# Tuning a nanobody against a helical patch of a DUF3486 family protein

The nanobody covered a mostly helical patch on its target, a DUF3486 family protein. Tryptophan and leucine gave this surface a hydrophobic area, with acidic side chains, an arginine and a short loop around it.

Target sequence: MVTLIQRRWKIAKLFIGGQMARPSNIDKLPEDVRAELHSELSRTNFTGYEWLSLWLADKGYSVSKSAIQRYAVANKNEILGLQQESRFHQAQLRLNALGVAATISPGKDLGSLKNDADALLKWALFGY

Starting nanobody: EVQLVESGGGLVQAGGSLRLSCVASGITISSRTMAWYRQPPGNERDWVATITPKKPLYADSVKGRFTVSRDNAKNTLYLQMNSLEPEDTATYYCWDREDNIWGQGTLVTVSS

Computed backbone of the complex, before any changes:
């Protein structure tokens, strides 16, 4: 009795999960890819699951938009907490970069200093 | 200051076409991942199309009807919308993924 129920559950899961590509699991994603997924979800206020599915497919990971949505709902507080902390940290980095920009170019207007600070921060984070 | 300004929205008959523009300032868009989203009245914002450095990508609901492109000389992102349906009625937003900047939106109304 239990074996037949487990077989039906397994067959249904395999049929759903194996239809078009390798079985997919967000827990199998590399940590850097999963962290980027969390950032994307936070930036778009938990929208764009179809885009994210295509984005992961381009990286070689088969994850349906439905799987991303279920993962996002199940992990929403964690994703928002990590992005909230990152936002506060990024704000602090921007203010530090603005201070450096103002030291380099005293007398520039605030708008110009913000652009300089963004360039400094992009260089510090990404090297370009 | 980074800004995205959408334009080109309006009232159009079903089956018609519109081209939306998104003019960027404070950034150069030429190698960025950028996107169009739309928000139908009373609904959440939803993905329409993305242009990456490699290729454009489309939601299934617009594939074959909409084309995203950019003009690097004008620093402008475009969305060509053909064969419009009443279900395409929404406010359309331009999004810069790298800096997480949204435009103010342009309203598209498709009447039957």
């Amino acid at each position: 009795m239990v074996t037949l129920i487990q077989r039906r559950w397994k067959i249904a899961k395999l049929f759903i999960g194996g239809q078009m590509a390798r079985p997919s699991n967000i827990d199998k994603l590399p940590e850097d890819v999963r962290a980027e997924l969390h950032s994307e979800l936070s930036r778009t206020n938990f929208t764009g699951y179809e885009w994210l599915s295509l984005w992961l497919a381009d990286k070689g990971y088969s994850v349906s938009k439905s799987a991303i949505q279920r993962y996002a709902v199940a992990n929403k507080n964690e994703i928002l907490g990590l992005q909230q902390e990152s936002r506060f940290h990024q704000a602090q980095l921007r203010l530090n970069a603005l201070g450096v920009a103002a030291t380099i170019s005293p007398g520039k207007d605030l708008g110009s200093l913000k652009n300089d600070a963004d360039a400094l921060l992009k260089w510090a984070l990404f090297g370009y | 200051e980074v800004q995205l300004v959408e334009s080109g929205g309006g009232l159009v008959q079903a089956g018609g076409s519109l081209r939306l523009s998104c003019v960027a300032s404070g950034i150069t868009i030429s190698s960025r991942t950028m996107a169009w989203y739309r928000q139908p009245p009373g609904n959440e914002r939803d993905w329409v199309a993305t242009i990456t450095p490699k290729k454009p990508l489309y939601a299934d609901s617009v594939k074959g009807r909409f084309t995203v492109s950019r003009d690097n000389a004008k620093n402008t992102l475009y969305l060509q919308m053909n064969s419009l349906e009443p279900e395409d009625t929404a406010t359309y937003y331009c999004w810069d993924r790298e800096d997480n900047i949204w435009g103010q939106g342009t309203l598209v109304t498709v009447s039957s």

All structures and binding effects described here were predicted by computer, and none was measured. Residues are numbered sequentially along each chain, without an antibody numbering scheme. Each candidate was compared with the parent, meaning the best design up to that point.

At the start, the binder's CDR3 loop lay against the target's Glu36, Glu40, Arg43 and Thr44. Its CDR2 loop and framework residues Trp47 and Asp60 met the neighbouring area formed by the target's Glu50, Trp51 and Leu54.

## CDR3 and the charged helix

The first candidate combined D99F with N100R and ranked far lower than the parent. The binder's Asp99 had made no steady contact, while its Asn100 had rested against the target's Arg43. The candidate could not be placed reliably on the target, and the loss could not be assigned to either replacement.

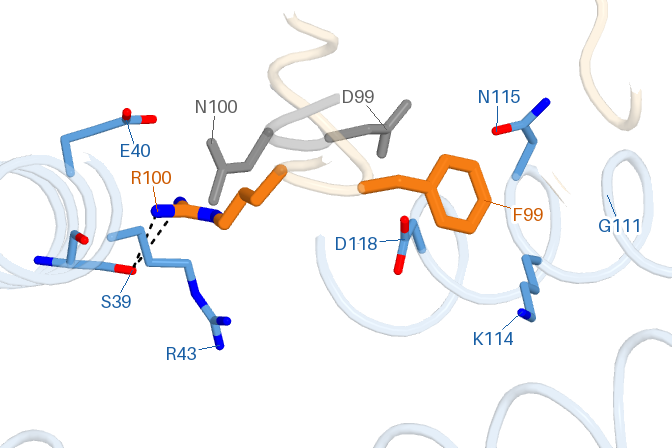
N100R and D99F with target residues including Glu40, Arg43 and Lys114; old side chains are gray, new ones orange and target residues blue. In every panel, a dashed line is a polar contact in that particular model; the description keeps to bonds found in a majority of the models.

N100K alone was also predicted to bind much worse, again with no dependable binding mode. Lysine is longer than asparagine and positively charged, so both its size and its charge may have been awkward beside the target's Arg43.

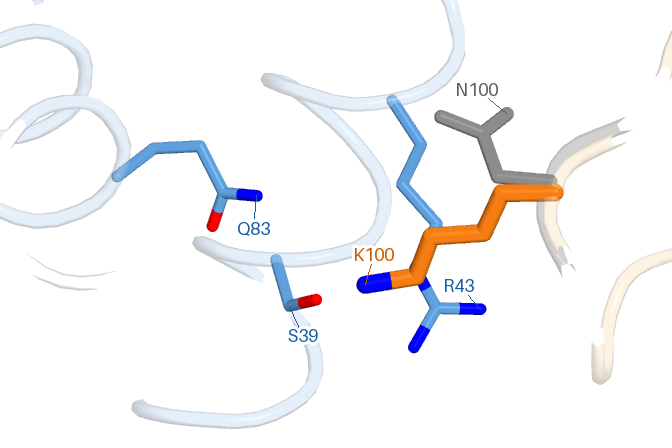
N100K laid onto the parent's pose, with the target's Ser39, Arg43 and Gln83.

With R97I, the ranking fell steeply. The binder's Arg97 had formed salt bridges with the target's Glu36 and Glu40, packed against Glu40 and made a backbone hydrogen bond with Arg43, although it also brought positive charge near that arginine. Isoleucine cannot pair with acidic groups, which plausibly explains why no convincing complex emerged.

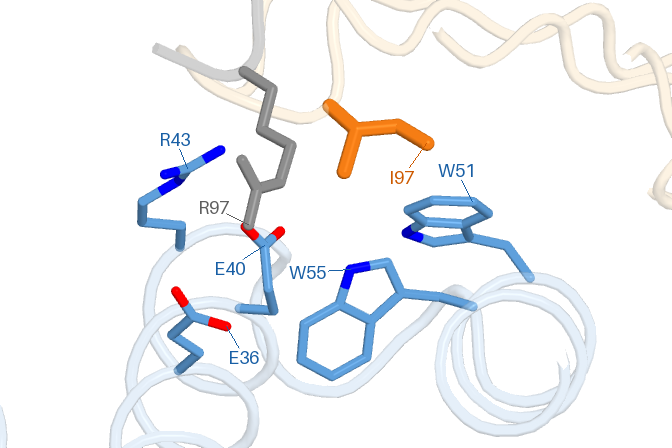
R97I with the target's Glu36, Glu40, Arg43, Trp51 and Trp55.

## CDR1 and the edges of the site

R32H ranked higher and became the new parent. Neither arginine nor histidine at this CDR1 position touched the target steadily. Elsewhere, the binder's Trp95 gained packing against the target's Glu40, while its Thr52 lost contact with Trp51. Any benefit was probably indirect, and the contacts did not establish its cause.

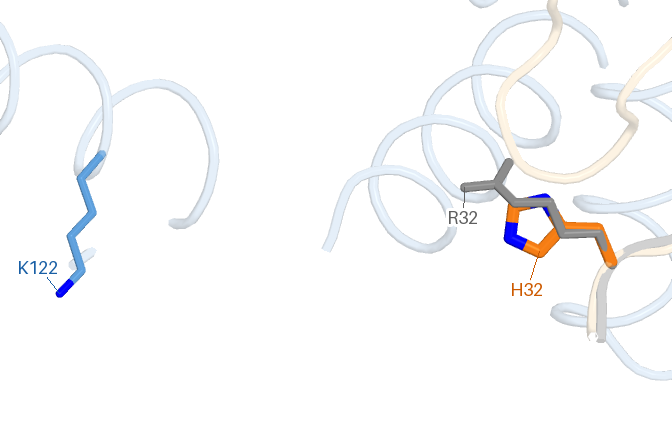
R32H with the target's Lys122.

The CDR2 replacement A59F was predicted to bind far worse. The binder's Ala59 had only grazed the target's Glu50, and with phenylalanine the placement of the nanobody became uncertain. A large ring may have disturbed this edge, where the neighbouring binder residue Asp60 made a backbone hydrogen bond with Glu50.

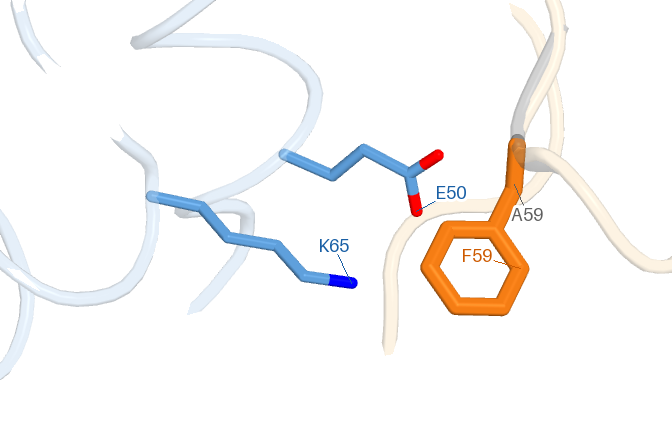
A59F laid onto the parent's pose, with the target's Glu50 and Lys65.

Back in CDR3, N100P ranked lower. Proline still lay against the target's Arg43, but the binder's Trp95 no longer packed on Glu40. Proline restricts the backbone and lacks asparagine's polar amide, so it may have altered how the loop sat.

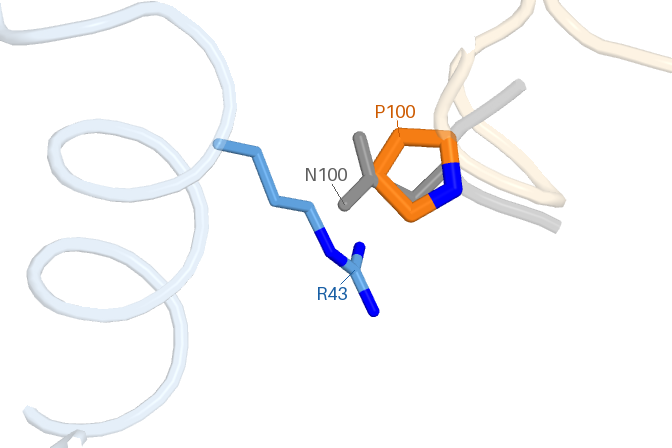
N100P with the target's Arg43.

## Facing Glu36 and Glu40

Pairing A59F with R97T gave a candidate that ranked far below the parent. It had no reliable docked arrangement. Threonine removed the charge that had paired with the target's Glu36 and Glu40, but A59F had been damaging alone, so the cost of R97T could not be separated.

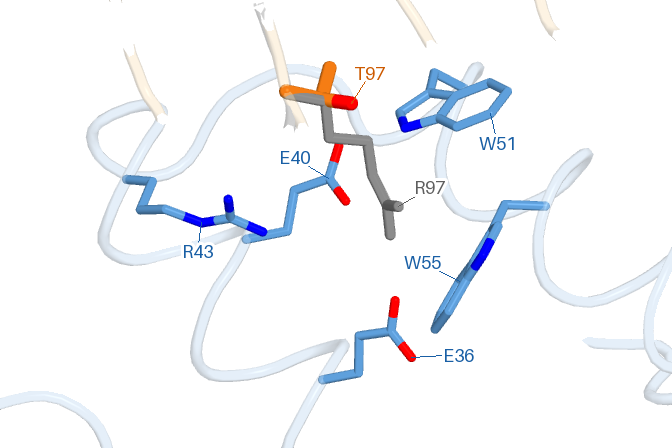
R97T laid onto the parent's pose, with target residues including Glu36, Glu40 and Arg43.

L57N with R97F was likewise predicted to bind much worse. The binder's Leu57 had packed against the target's Trp51, and asparagine offered less hydrophobic surface, while phenylalanine at 97 could form no salt bridges. Either might have contributed to the lack of a well-defined complex.

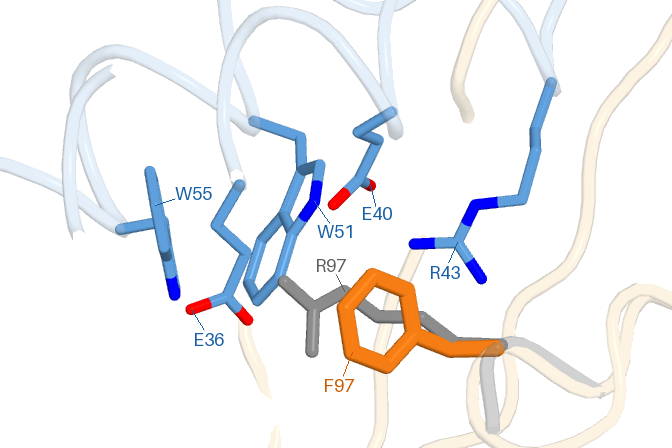
R97F laid onto the parent's pose, with target residues including Glu36, Glu40 and Trp51.

The next candidate carried H32R and R97E, and it ranked far lower. The binder's Glu97 kept the packing on Glu40 and the backbone hydrogen bond with Arg43, and even formed a salt bridge with that arginine. However, it placed negative charge beside the target's Glu36 and Glu40, probably a poor trade. The restored Arg32 made no steady contact and Trp95 lost its packing on Glu40, so undoing R32H may have added to the drop.

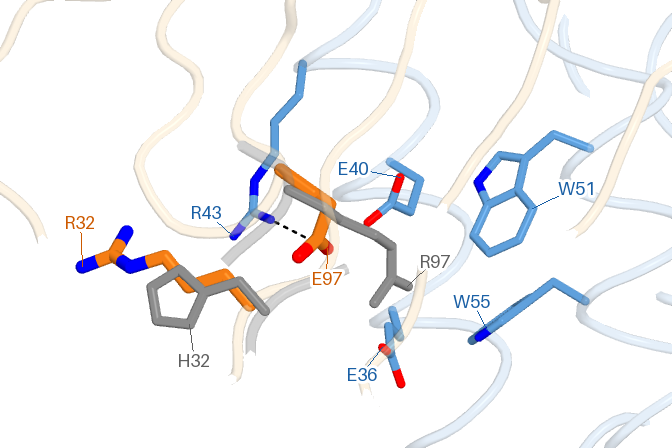
R97E and H32R with target residues including Glu36, Glu40 and Arg43.

## Around Trp51, Glu50 and Arg43

Predicted binding worsened sharply with T50F. The binder's small Thr50 had packed against the target's Trp51, whereas the phenylalanine candidate could not be positioned with confidence. Two aromatic rings can pack well, but the added bulk may have upset an existing close fit.

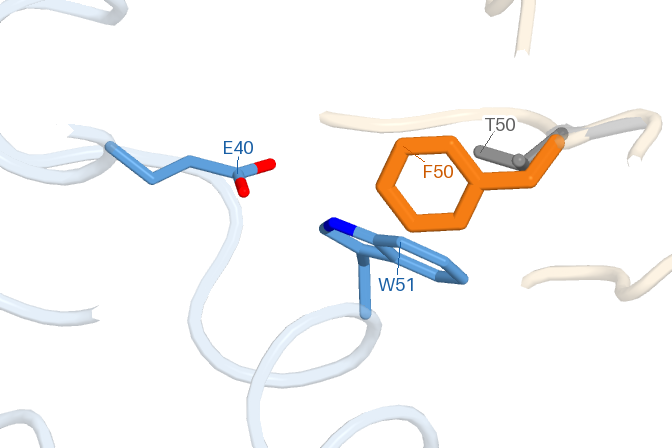
T50F laid onto the parent's pose, with the target's Glu40 and Trp51.

A59H also ranked far lower. The binder's faint contact with the target's Glu50 gave way to an unresolved binding mode. Histidine is more polar than phenylalanine, so their shared outcome suggested that size mattered more here than polarity.

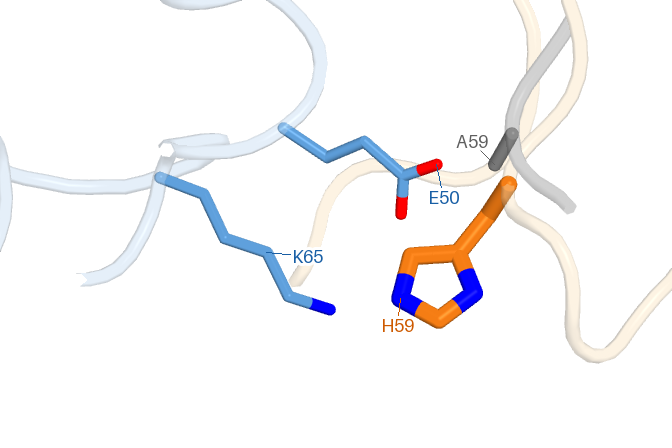
A59H with the target's Glu50 and Lys65.

N100Q was predicted to bind far worse than the parent. Glutamine kept the packing against the target's Arg43 and added a hydrogen bond to it, and the binder's Trp102 gained one to the Arg43 backbone. Meanwhile, the binder's Arg97 lost both its backbone hydrogen bond with Arg43 and its closeness to that like charge. The longer side chain may have shifted the loop, though these contacts did not explain so large a fall.

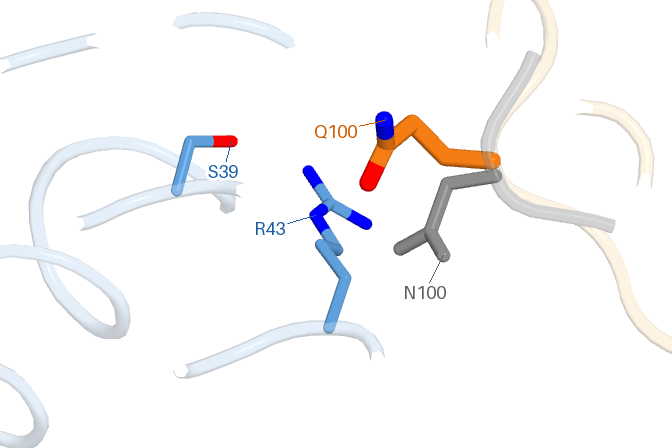
N100Q with the target's Ser39 and Arg43, the parent laid onto the new pose.

Together, K55S and N100M ranked far lower and yielded no trustworthy complex. The binder's Lys55 had formed a salt bridge with the target's Asp58, which serine could not reproduce. Methionine put another long side chain where Asn100 had met Arg43. Their separate effects remained unknown.

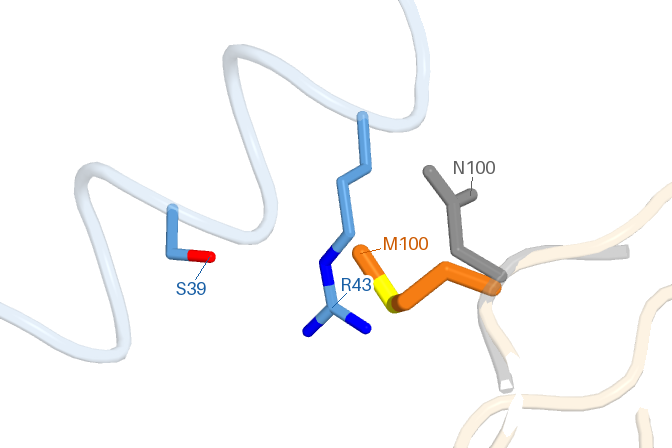
N100M laid onto the parent's pose, with the target's Ser39 and Arg43.

## Across the patch from Asp58 to Glu36

The candidate with L57Y and R97K was predicted to bind better, and both replacements joined His32 in the new parent. Leu57 had contacted only the target's Trp51, but Tyr57 packed against Trp51, Leu54 and Asp58 and hydrogen-bonded to Asp58. Tyrosine suits such a boundary, with a ring for the hydrophobic surface and a hydroxyl for the acid.

In the same candidate, the binder's Lys97 preserved the salt bridges with Glu36 and Glu40, the packing on Glu40 and the backbone hydrogen bond with Arg43. Its charge was no longer close to that of Arg43. Both changes looked helpful, but neither was tested alone.

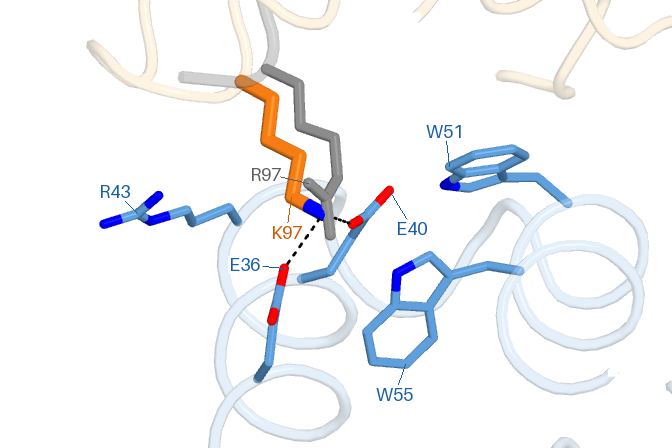
R97K with target residues including Glu36, Glu40 and Arg43.

T50Y with A59K ranked lower than this parent. The binder's Tyr50 packed against and hydrogen-bonded to the target's Glu40 and Trp51, while Lys59 only brushed Glu50. The binder's Asp46 and Trp47 gained contacts with the target's Gly48, but Asp60 lost its backbone hydrogen bond with Glu50. The larger side chains may have reseated the binder, with the new contacts failing to repay the disturbance.

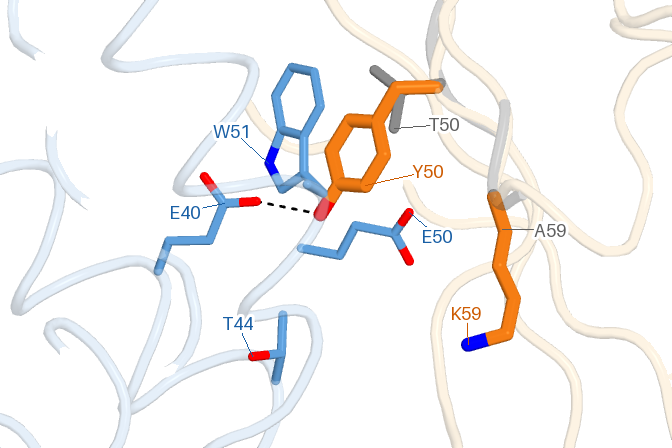
T50Y and A59K with the target's Glu40, Thr44, Glu50 and Trp51, the parent laid onto the new pose.

A large drop in ranking followed Y57N and Y58S. The binder's Asn57 still touched the target's Trp51 and Leu54 but lost both packing and hydrogen bonding with Asp58, and Thr52 regained contact with Trp51. Tyr58 had skimmed Glu50 and Leu54, and serine skimmed only Glu50. The lost reach to Asp58 was a plausible cause, although Tyr58 might also have supported the binder's own structure.

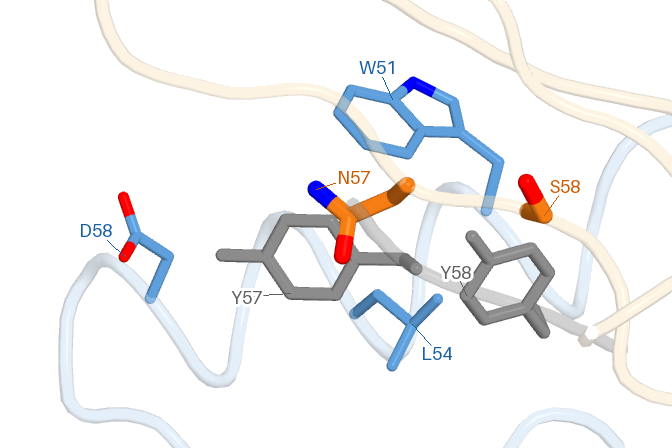
Y57N and Y58S with the target's Trp51, Leu54 and Asp58.

K55S combined with K97Y was predicted to bind much worse. The binder's Lys55 had by then only a slight contact with the target's Asp58, and serine kept no steady one. Tyr97 gave up the salt bridges, packing instead against the target's Thr44, Gly48 and Trp51 and making a backbone hydrogen bond with Asn45. The whole nanobody shifted: its Thr33 and Thr52 gained contacts, but Tyr57 lost its packing on Asp58 and Asp60 left Glu50. This suggested that the charge at 97 had helped hold the orientation, though K55S was not isolated.

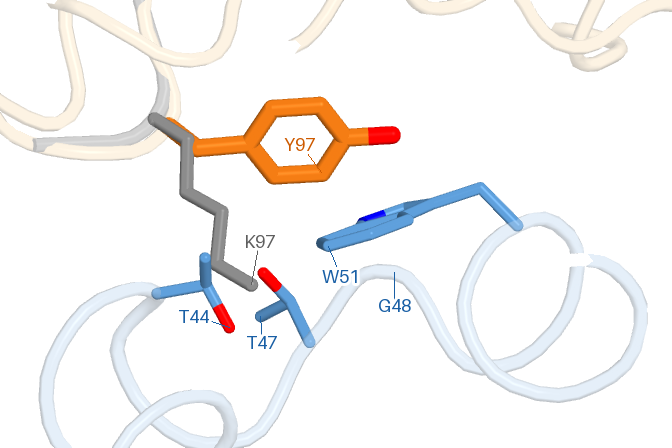
K97Y with the target's Thr44, Thr47, Gly48 and Trp51, the parent laid onto the new pose.

A59Y ranked far below the parent. Tyrosine packed against the target's Glu50, which alanine had hardly reached. That added contact did not explain the outcome, but the result matched those of the other large side chains at this position.

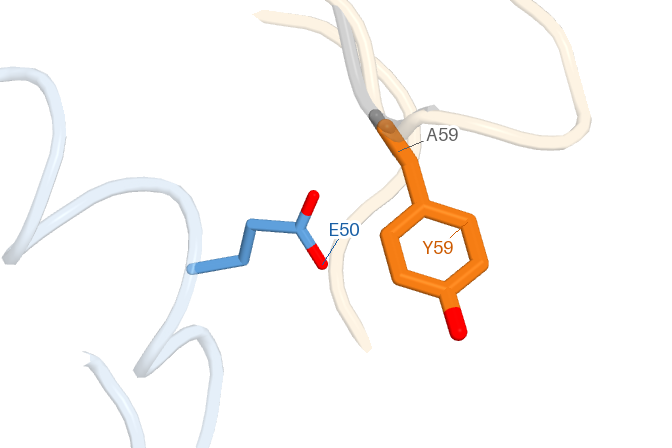
A59Y with the target's Glu50.

## The interface as a whole

The best design carried R32H, L57Y and R97K. It ranked far higher than the starting nanobody, and its predicted interface was moderately confident.

Final nanobody: EVQLVESGGGLVQAGGSLRLSCVASGITISSHTMAWYRQPPGNERDWVATITPKKPYYADSVKGRFTVSRDNAKNTLYLQMNSLEPEDTATYYCWDKEDNIWGQGTLVTVSS

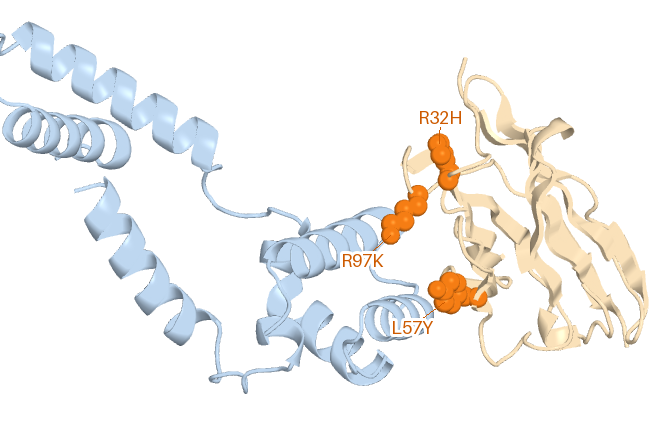
The final complex, with the target pale blue, the binder pale orange and side chains that differ from the start as orange spheres.

The predictions favored a positive side chain at binder position 97, facing the target's Glu36 and Glu40. Lysine and arginine both served, whereas every candidate with a neutral or acidic residue there ranked far lower. At position 57, they favored tyrosine, which covered Trp51 and Leu54 and reached Asp58. Histidine was preferred to arginine at 32, without direct contact.

The binder's Trp47, Trp95 and Trp102 supplied broad packing surfaces along the patch, and Asp60 made a backbone hydrogen bond with Glu50, although none of these was varied. Elsewhere the predictions favored compact residues: Thr50 against Trp51, Ala59 beside Glu50 and Asn100 against Arg43. They argued against bulk at 50 and 59, and against proline or longer side chains at 100, even when a replacement made new contacts.